# Shaping a Minibinder for a DUF3253 Protein

A lone tryptophan, flanked by prolines and a serine in a loop, marks one side of the site. Nearby lie a helix mixing greasy and charged side chains and a short valine-rich tail. The target is a DUF3253 domain-containing protein from *Methylobacterium*, possibly just one domain of it, and the binder is a 79-residue helical miniprotein.

Target sequence: MSDHEMDERPWSPTHAQCREIRAVAAGKAAPRNFNAARVREELCRRGMLRREGSDPVRHRLTERGRLAADILVVPED

Starting binder: SRSKRLKKIRKKALLKLAKKLFSLNSKKEKLKVVRKKKKKYKKKVAKNAGIKDPDVKAYTRLIKSMIKRLDIIEKRLLQ

Predicted structure:
């Protein structure tokens, strides 16, 4: 993976994007429905997620996505 | 309960932090923001020390949890 072939423009996460980041971080590798799948593909374009497989498609956090998850997911208190 | 309001405050603060960090291109600049924010929160905890008001205590617990999160983010940026 070449560094930063991802979209590195400033990112203002939407609520839906935050929801999907949290879901992938919690181990929900496959999107729950069509809308979740669309949001995850946007996150792939932004370099937050990586596609893994295709039918069913699954998603993993990239290094950039792990940083986003560290900010956005409340690990246990 | 009160936890709803604190949860909303935390969510808003985390979104704001994410926007700020992802507007910066370098780990060095991100580290500066994280360290500055952590220092600011530590000052708030110290200012509230000894205050017995349950609302102030609950808010201070939220601030301490934010400090812990900033520690995690800092470690991520340093690796």
């Amino acid at each position: 993976m070449s560094d930063h072939e991802m979209d590195e423009r400033p990112w203002s996460p939407t609520h839906a994007q935050c929801r999907e980041i949290r879901a992938v971080a919690a181990g929900k590798a496959a999107p729950r429905n069509f809308n979740a799948a669309r949001v995850r593909e946007e996150l792939c374009r932004r370099g937050m997620l990586r596609r893994e497989g295709s039918d069913p498609v699954r998603h993993r956090l990239t290094e950039r996505g792990r940083l986003a998850a560290d900010i956005l997911v409340v690990p246990e208190d | 309960s009160r936890s709803k309001r604190l949860k909303k405050i935390r969510k808003k603060a985390l979104l704001k932090l994410a926007k700020k960090l992802f507007s910066l291109n370098s780990k060095k600049e991100k580290l500066k923001v994280v360290r500055k924010k952590k220092k600011k929160y530590k000052k708030k905890v110290a200012k509230n020390a000894g205050i017995k008001d349950p609302d102030v205590k609950a808010y201070t617990r939220l601030i301490k949890s934010m400090i812990k999160r900033l520690d995690i983010i800092e470690k991520r940026l340093l690796q």

All structures here are modelled, and every change in binding is computed rather than measured.

At the start, the binder's first and third helices make most of the contacts, many with the target's Leu67, Asp70 and Ile71. Each trial alters the parent sequence, meaning the best design so far, and is compared with it.

## 1. Position 69

Carrying valine in place of Arg69, the binder is predicted to bind far worse than the parent sequence. The arginine, in the third helix, hydrogen-bonds to the backbone of the target's Asp70 and Val73 and rests against its Val74. With valine, no reliable complex emerges. A short, nonpolar side chain cannot donate those bonds, which probably explains the loss. The parent stays.

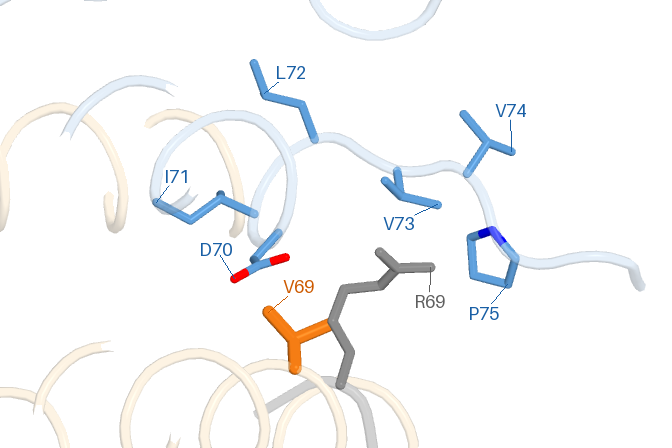
Valine in place of Arg69 near target residues Asp70 to Pro75, with the old side chain gray, the new one orange and the target's residues blue. Each close-up shows one of several predicted models, with close polar atoms joined by dashes; the description keeps to bonds found in a majority of the models.

## 2. Position 14

Glutamine in place of Leu14 pushes predicted binding upward. The leucine, in the first helix, only grazes the target's Ile71, Leu72 and Val74; glutamine does likewise and also brushes its Val73. Elsewhere, binder Ala18 gains contact with target Leu72, and binder Arg69 shifts from target Val74 to Pro75. The benefit may come from this resettling, since the glutamine's own contacts explain little. This variant becomes the parent.

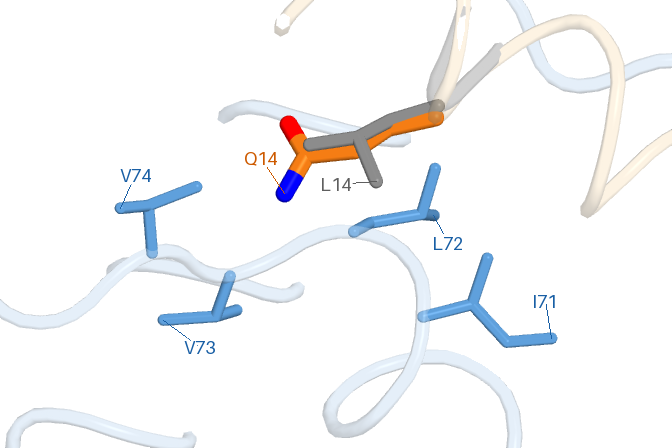
Glutamine in place of Leu14, beside the target's Ile71, Leu72, Val73 and Val74.

## 3. Positions 10, 11 and 22

With isoleucine in place of Arg10, arginine in place of Lys11 and alanine in place of Phe22, the modelled binder holds the target far more loosely than the parent does. Its placement becomes uncertain, and the variant is dropped.

All three positions lie in the first helix. In the parent, Arg10 leans on target Val74 and Lys11 skims target His15, while Phe22 nestles among the target's Trp11, Met48, Arg64, Leu67, Ala68 and Ile71. Emptying that largely hydrophobic pocket is the likeliest cause, though this trial cannot separate the substitutions.

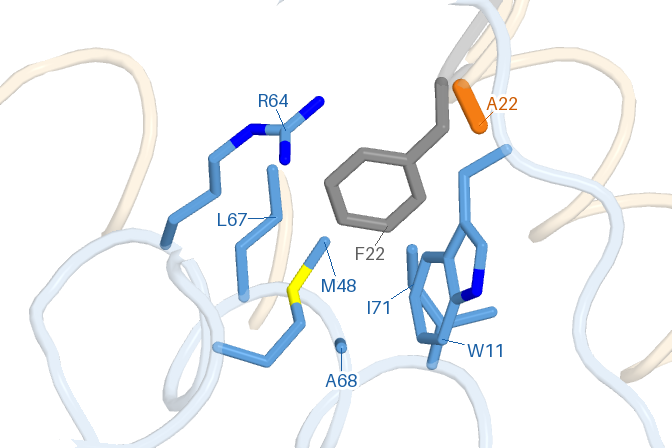
Alanine in place of Phe22, overlaid on the earlier pose among the target's Trp11, Met48, Arg64, Leu67, Ala68 and Ile71.

## 4. Positions 11, 17 and 22

Together, histidine in place of Lys11, isoleucine in place of Leu17 and lysine in place of Phe22 appear severely detrimental to predicted binding. No dependable pose remains, so the parent is kept. Leu17, also in the first helix, had covered target Ile71. Lysine at 22 would bring a charge into greasy surroundings, plausibly a heavy cost, but the other substitutions may contribute.

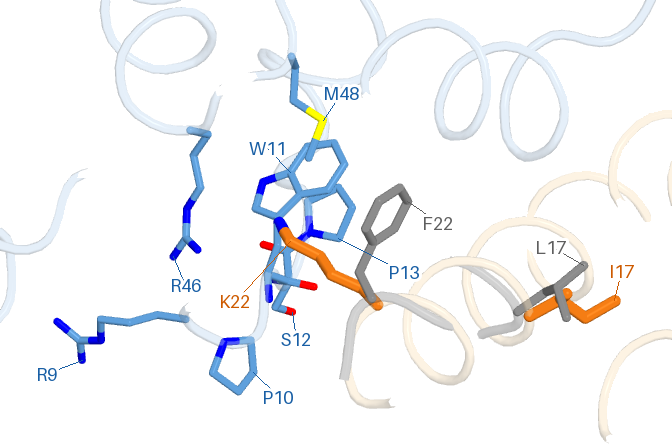
Lysine in place of Phe22 and isoleucine in place of Leu17, overlaid on the earlier pose near the target's Trp11, Pro13 and Met48.

## 5. Position 76

Here tyrosine in place of Arg76 sharply lowers predicted binding. The arginine, near the end of the third helix, forms a salt bridge with target Asp70 and lies against target Arg66 and Leu67, despite sharing Arg66's charge. The tyrosine variant finds no convincing placement and is discarded. Presumably the salt bridge is worth more than relief from that repulsion.

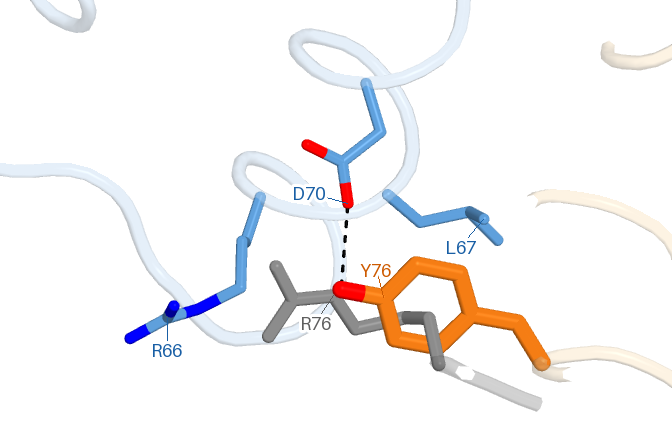
Tyrosine in place of Arg76, beside the target's Arg66, Leu67 and Asp70.

## 6. Position 22

If methionine is put in place of Phe22, binding is expected to fall steeply. The snug fit beside target Trp11 and Met48 gives way to an unreliable pose. This substitution stands alone and preserves hydrophobicity, so greasiness seems insufficient: the pocket probably favors a broad, rigid ring. The parent keeps phenylalanine.

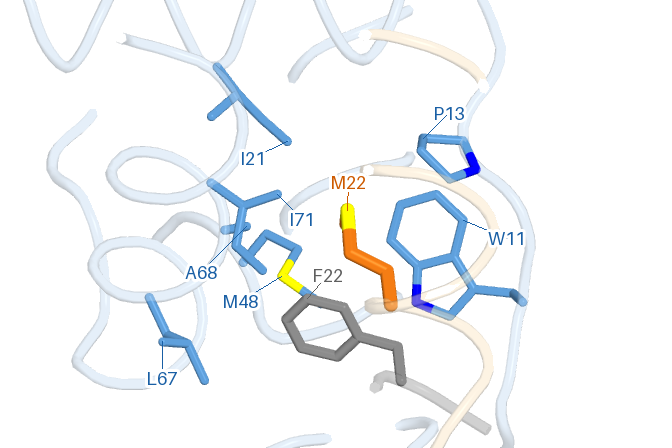
Methionine in place of Phe22, with the target's Trp11, Pro13, Met48, Leu67, Ala68 and Ile71.

## 7. Position 77

Carrying phenylalanine in place of Leu77, the binder is computed to bind much worse than the parent. The leucine sits in the third helix against target Leu67, and with phenylalanine the docking is no longer trustworthy. The ring may be too bulky for a close leucine-to-leucine fit. Leucine stays.

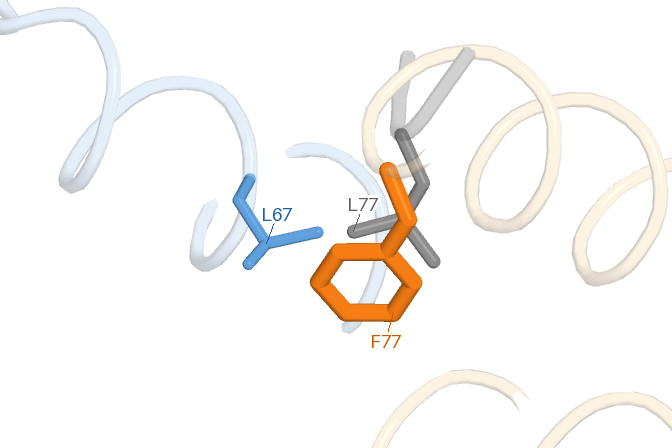
Phenylalanine in place of Leu77, beside the target's Leu67.

## 8. Position 76

Methionine in place of Arg76 drives predicted binding far downward, leaving no credible complex. Methionine could mimic the arginine's long stem against target Arg66 and Leu67, but it cannot pair with target Asp70. That two differently shaped neutral residues fare so poorly suggests the charge matters. The parent is unchanged.

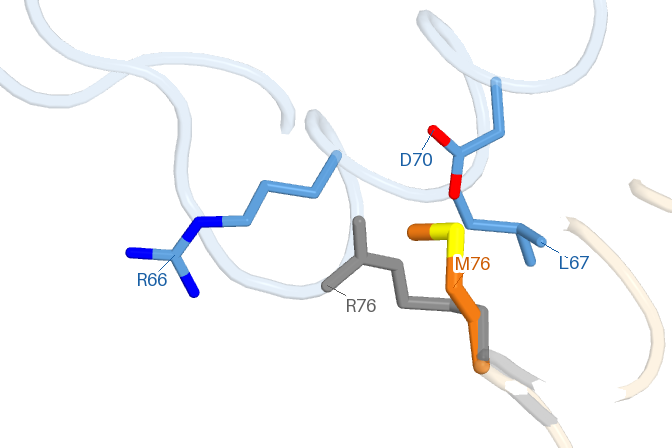
Methionine in place of Arg76, overlaid on the earlier pose near the target's Arg66, Leu67 and Asp70.

## 9. Positions 25, 59 and 69

With alanine in place of Asn25, lysine in place of Tyr59 and glutamine in place of Arg69, the modelled binder holds the target more tightly than the parent does. All three are carried forward.

Loop position 25 only brushes target Glu8 with either side chain, and position 59, in the third helix, makes no lasting contact. Gln69 keeps the arginine's hydrogen bonds to the backbone of target Asp70 and Val73, adds one to that of Ile71, and still rests on Pro75. Meanwhile, binder Phe22 gains a backbone-to-backbone hydrogen bond with target Trp11, and binder Ala18 loses its packing on target Leu72.

Position 69 thus seems to need hydrogen bonding more than charge, although no single substitution can be credited with the gain.

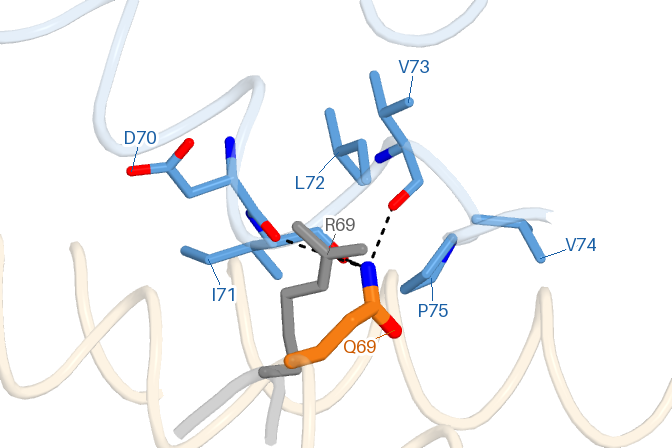
Glutamine in place of Arg69, beside target residues Asp70 to Pro75.

## 10. Position 77

Phenylalanine in place of Leu77, now on the updated parent, appears highly detrimental to predicted binding. Where leucine meets target Leu67, the ring again leaves the complex ill-defined, and it is rejected. The same result in two backgrounds supports a local limit on size or shape.

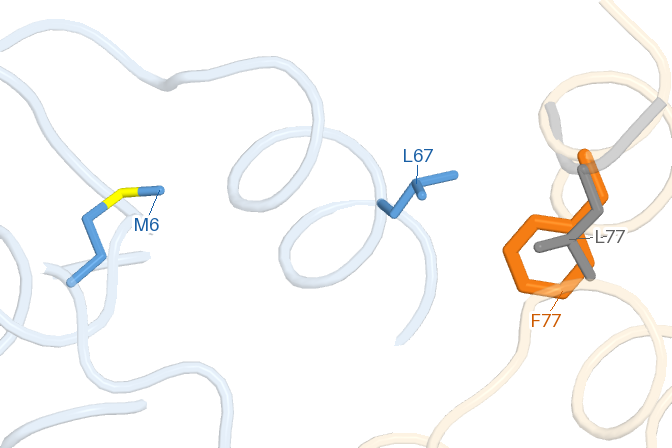
Phenylalanine in place of Leu77, with the target's Met6 and Leu67.

## 11. Position 24

Here valine in place of Leu24 keeps predicted binding about steady. Both side chains sit in a binder loop and scarcely reach target Glu8, so there is probably little to gain or lose. The parent retains leucine.

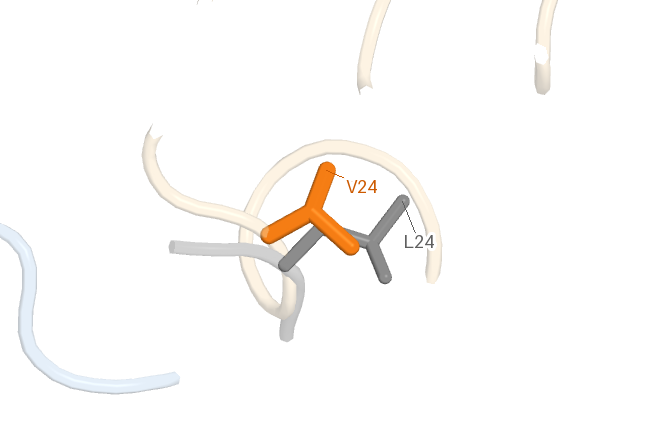
Valine in place of Leu24, with no target residue near enough to be drawn.

## 12. Positions 25, 30 and 76

If glycine is put in place of Ala25, arginine in place of Lys30 and tryptophan in place of Arg76, binding is expected to drop drastically. No clear pose survives, and the parent stands. Ala25 and the second helix's Lys30 had only glancing contacts, with target Glu8 and Leu67 respectively. Losing the salt bridge to target Asp70 is the natural suspect, given the earlier trials at 76, though it is not isolated here.

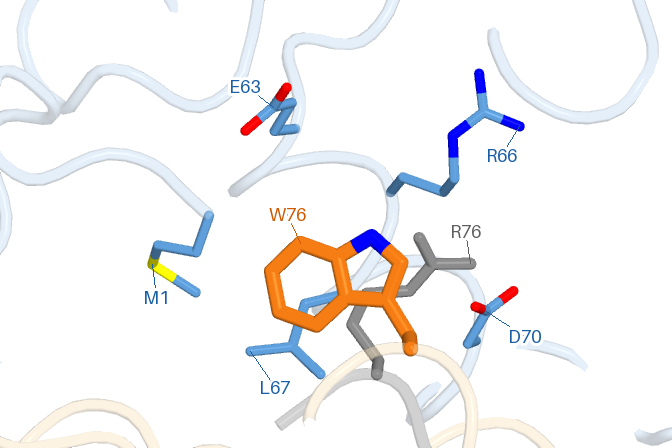
Tryptophan in place of Arg76, with the target's Glu63, Arg66, Leu67 and Asp70.

## 13. Position 21

Carrying phenylalanine in place of Leu21, the binder is predicted to bind worse than the parent. Both residues press on target Ile71 from the first helix, but in the variant the neighboring binder Phe22 loses its own contact with Ile71. The larger side chain may crowd its neighbor. Leucine is kept.

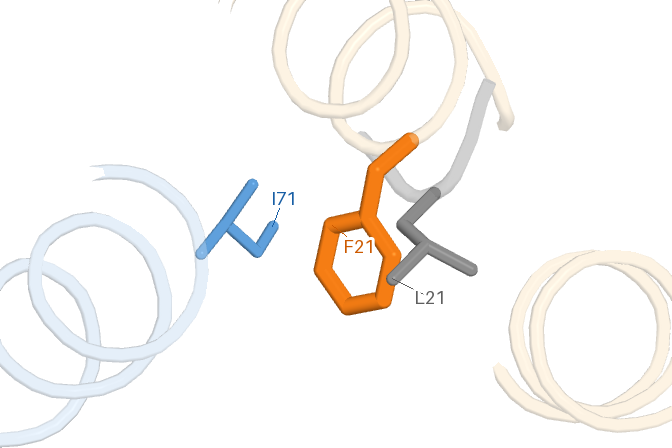
Phenylalanine in place of Leu21, beside the target's Ile71.

## 14. Positions 22, 27 and 69

Alanine in place of Phe22, arginine in place of Lys27 and lysine in place of Gln69 together push predicted binding far downward. The pose is too uncertain to read, and the variant is set aside. Lys27, in the second helix, had no consistent contact, whereas Phe22 filled the pocket by target Trp11 and Gln69 bonded to the target's backbone. Losing the ring could suffice, so we learn little about lysine at 69.

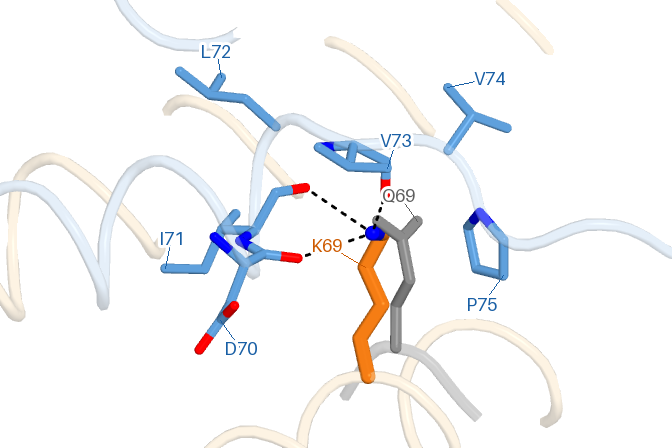
Lysine in place of Gln69, beside target residues Asp70 to Pro75.

## 15. Positions 17, 19 and 21

With phenylalanine in place of Leu17, glycine in place of Lys19 and alanine in place of Leu21, the binder's predicted hold is far looser than the parent's. It settles into no definite position, so the parent remains. Both leucines had covered target Ile71, and Lys19 had leaned on target Pro13. Disturbed packing and glycine's tendency to loosen helices could each contribute.

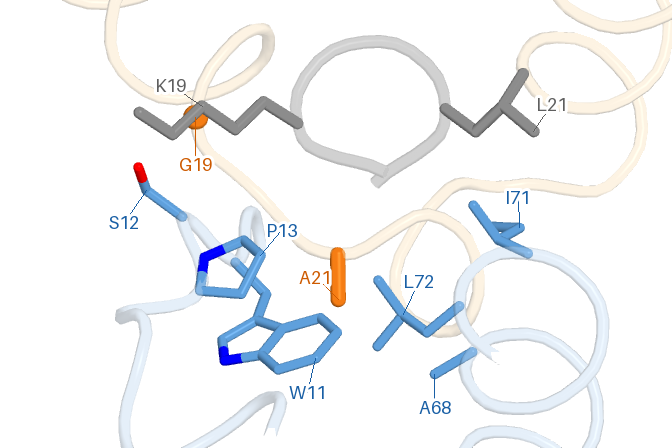
Glycine in place of Lys19 and alanine in place of Leu21, overlaid on the earlier pose near the target's Trp11, Pro13 and Ile71.

## 16. Position 73

Valine in place of Ile73 appears beneficial to predicted binding. Both side chains sit in the third helix against the target's Asp70 and Ile71, so the contacts do not explain the gain. Being one carbon smaller, valine may let the helix sit more comfortably. The substitution is kept.

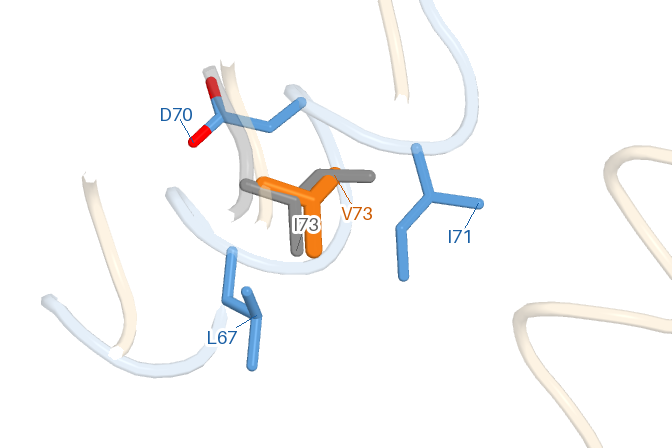
Valine in place of Ile73, beside the target's Leu67, Asp70 and Ile71.

## What the target wants

The best design comes from trial 16 and carries Gln14, Ala25, Lys59, Gln69 and Val73. Its modelled interface is confident, and it is predicted to bind far better than the starting binder.

Final binder: SRSKRLKKIRKKAQLKLAKKLFSLASKKEKLKVVRKKKKKYKKKVAKNAGIKDPDVKAKTRLIKSMIKQLDIVEKRLLQ

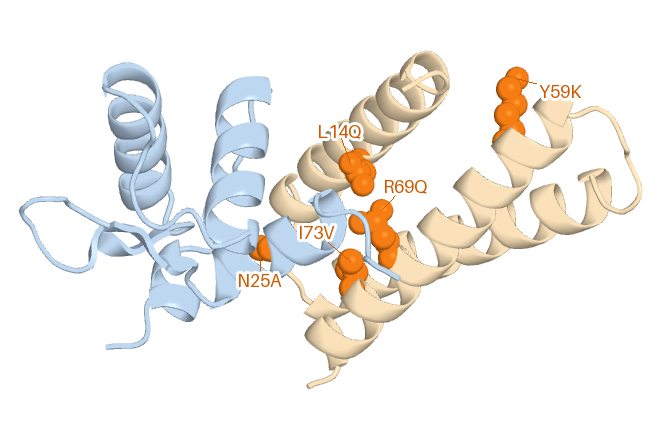
The final complex, with the target pale blue, the binder pale orange and the side chains that differ from the start as orange spheres.

The predictions favor phenylalanine at binder position 22, filling the pocket by target Trp11, and arginine at 76, pairing with target Asp70. Position 69 seems to need a side chain that donates hydrogen bonds to the target's backbone, such as glutamine. Glutamine is also favored at 14, where in the final model it bonds to target Arg22 and the backbone of target Leu72.

Around the target's Leu67 and Ile71, the predictions favor modest aliphatic side chains: leucine at binder positions 21 and 77, and valine at 73. Leu17 also covers this patch, though it is never varied alone. They argue against phenylalanine at 21 or 77, neutral replacements at 76, valine at 69 and giving up the ring at 22.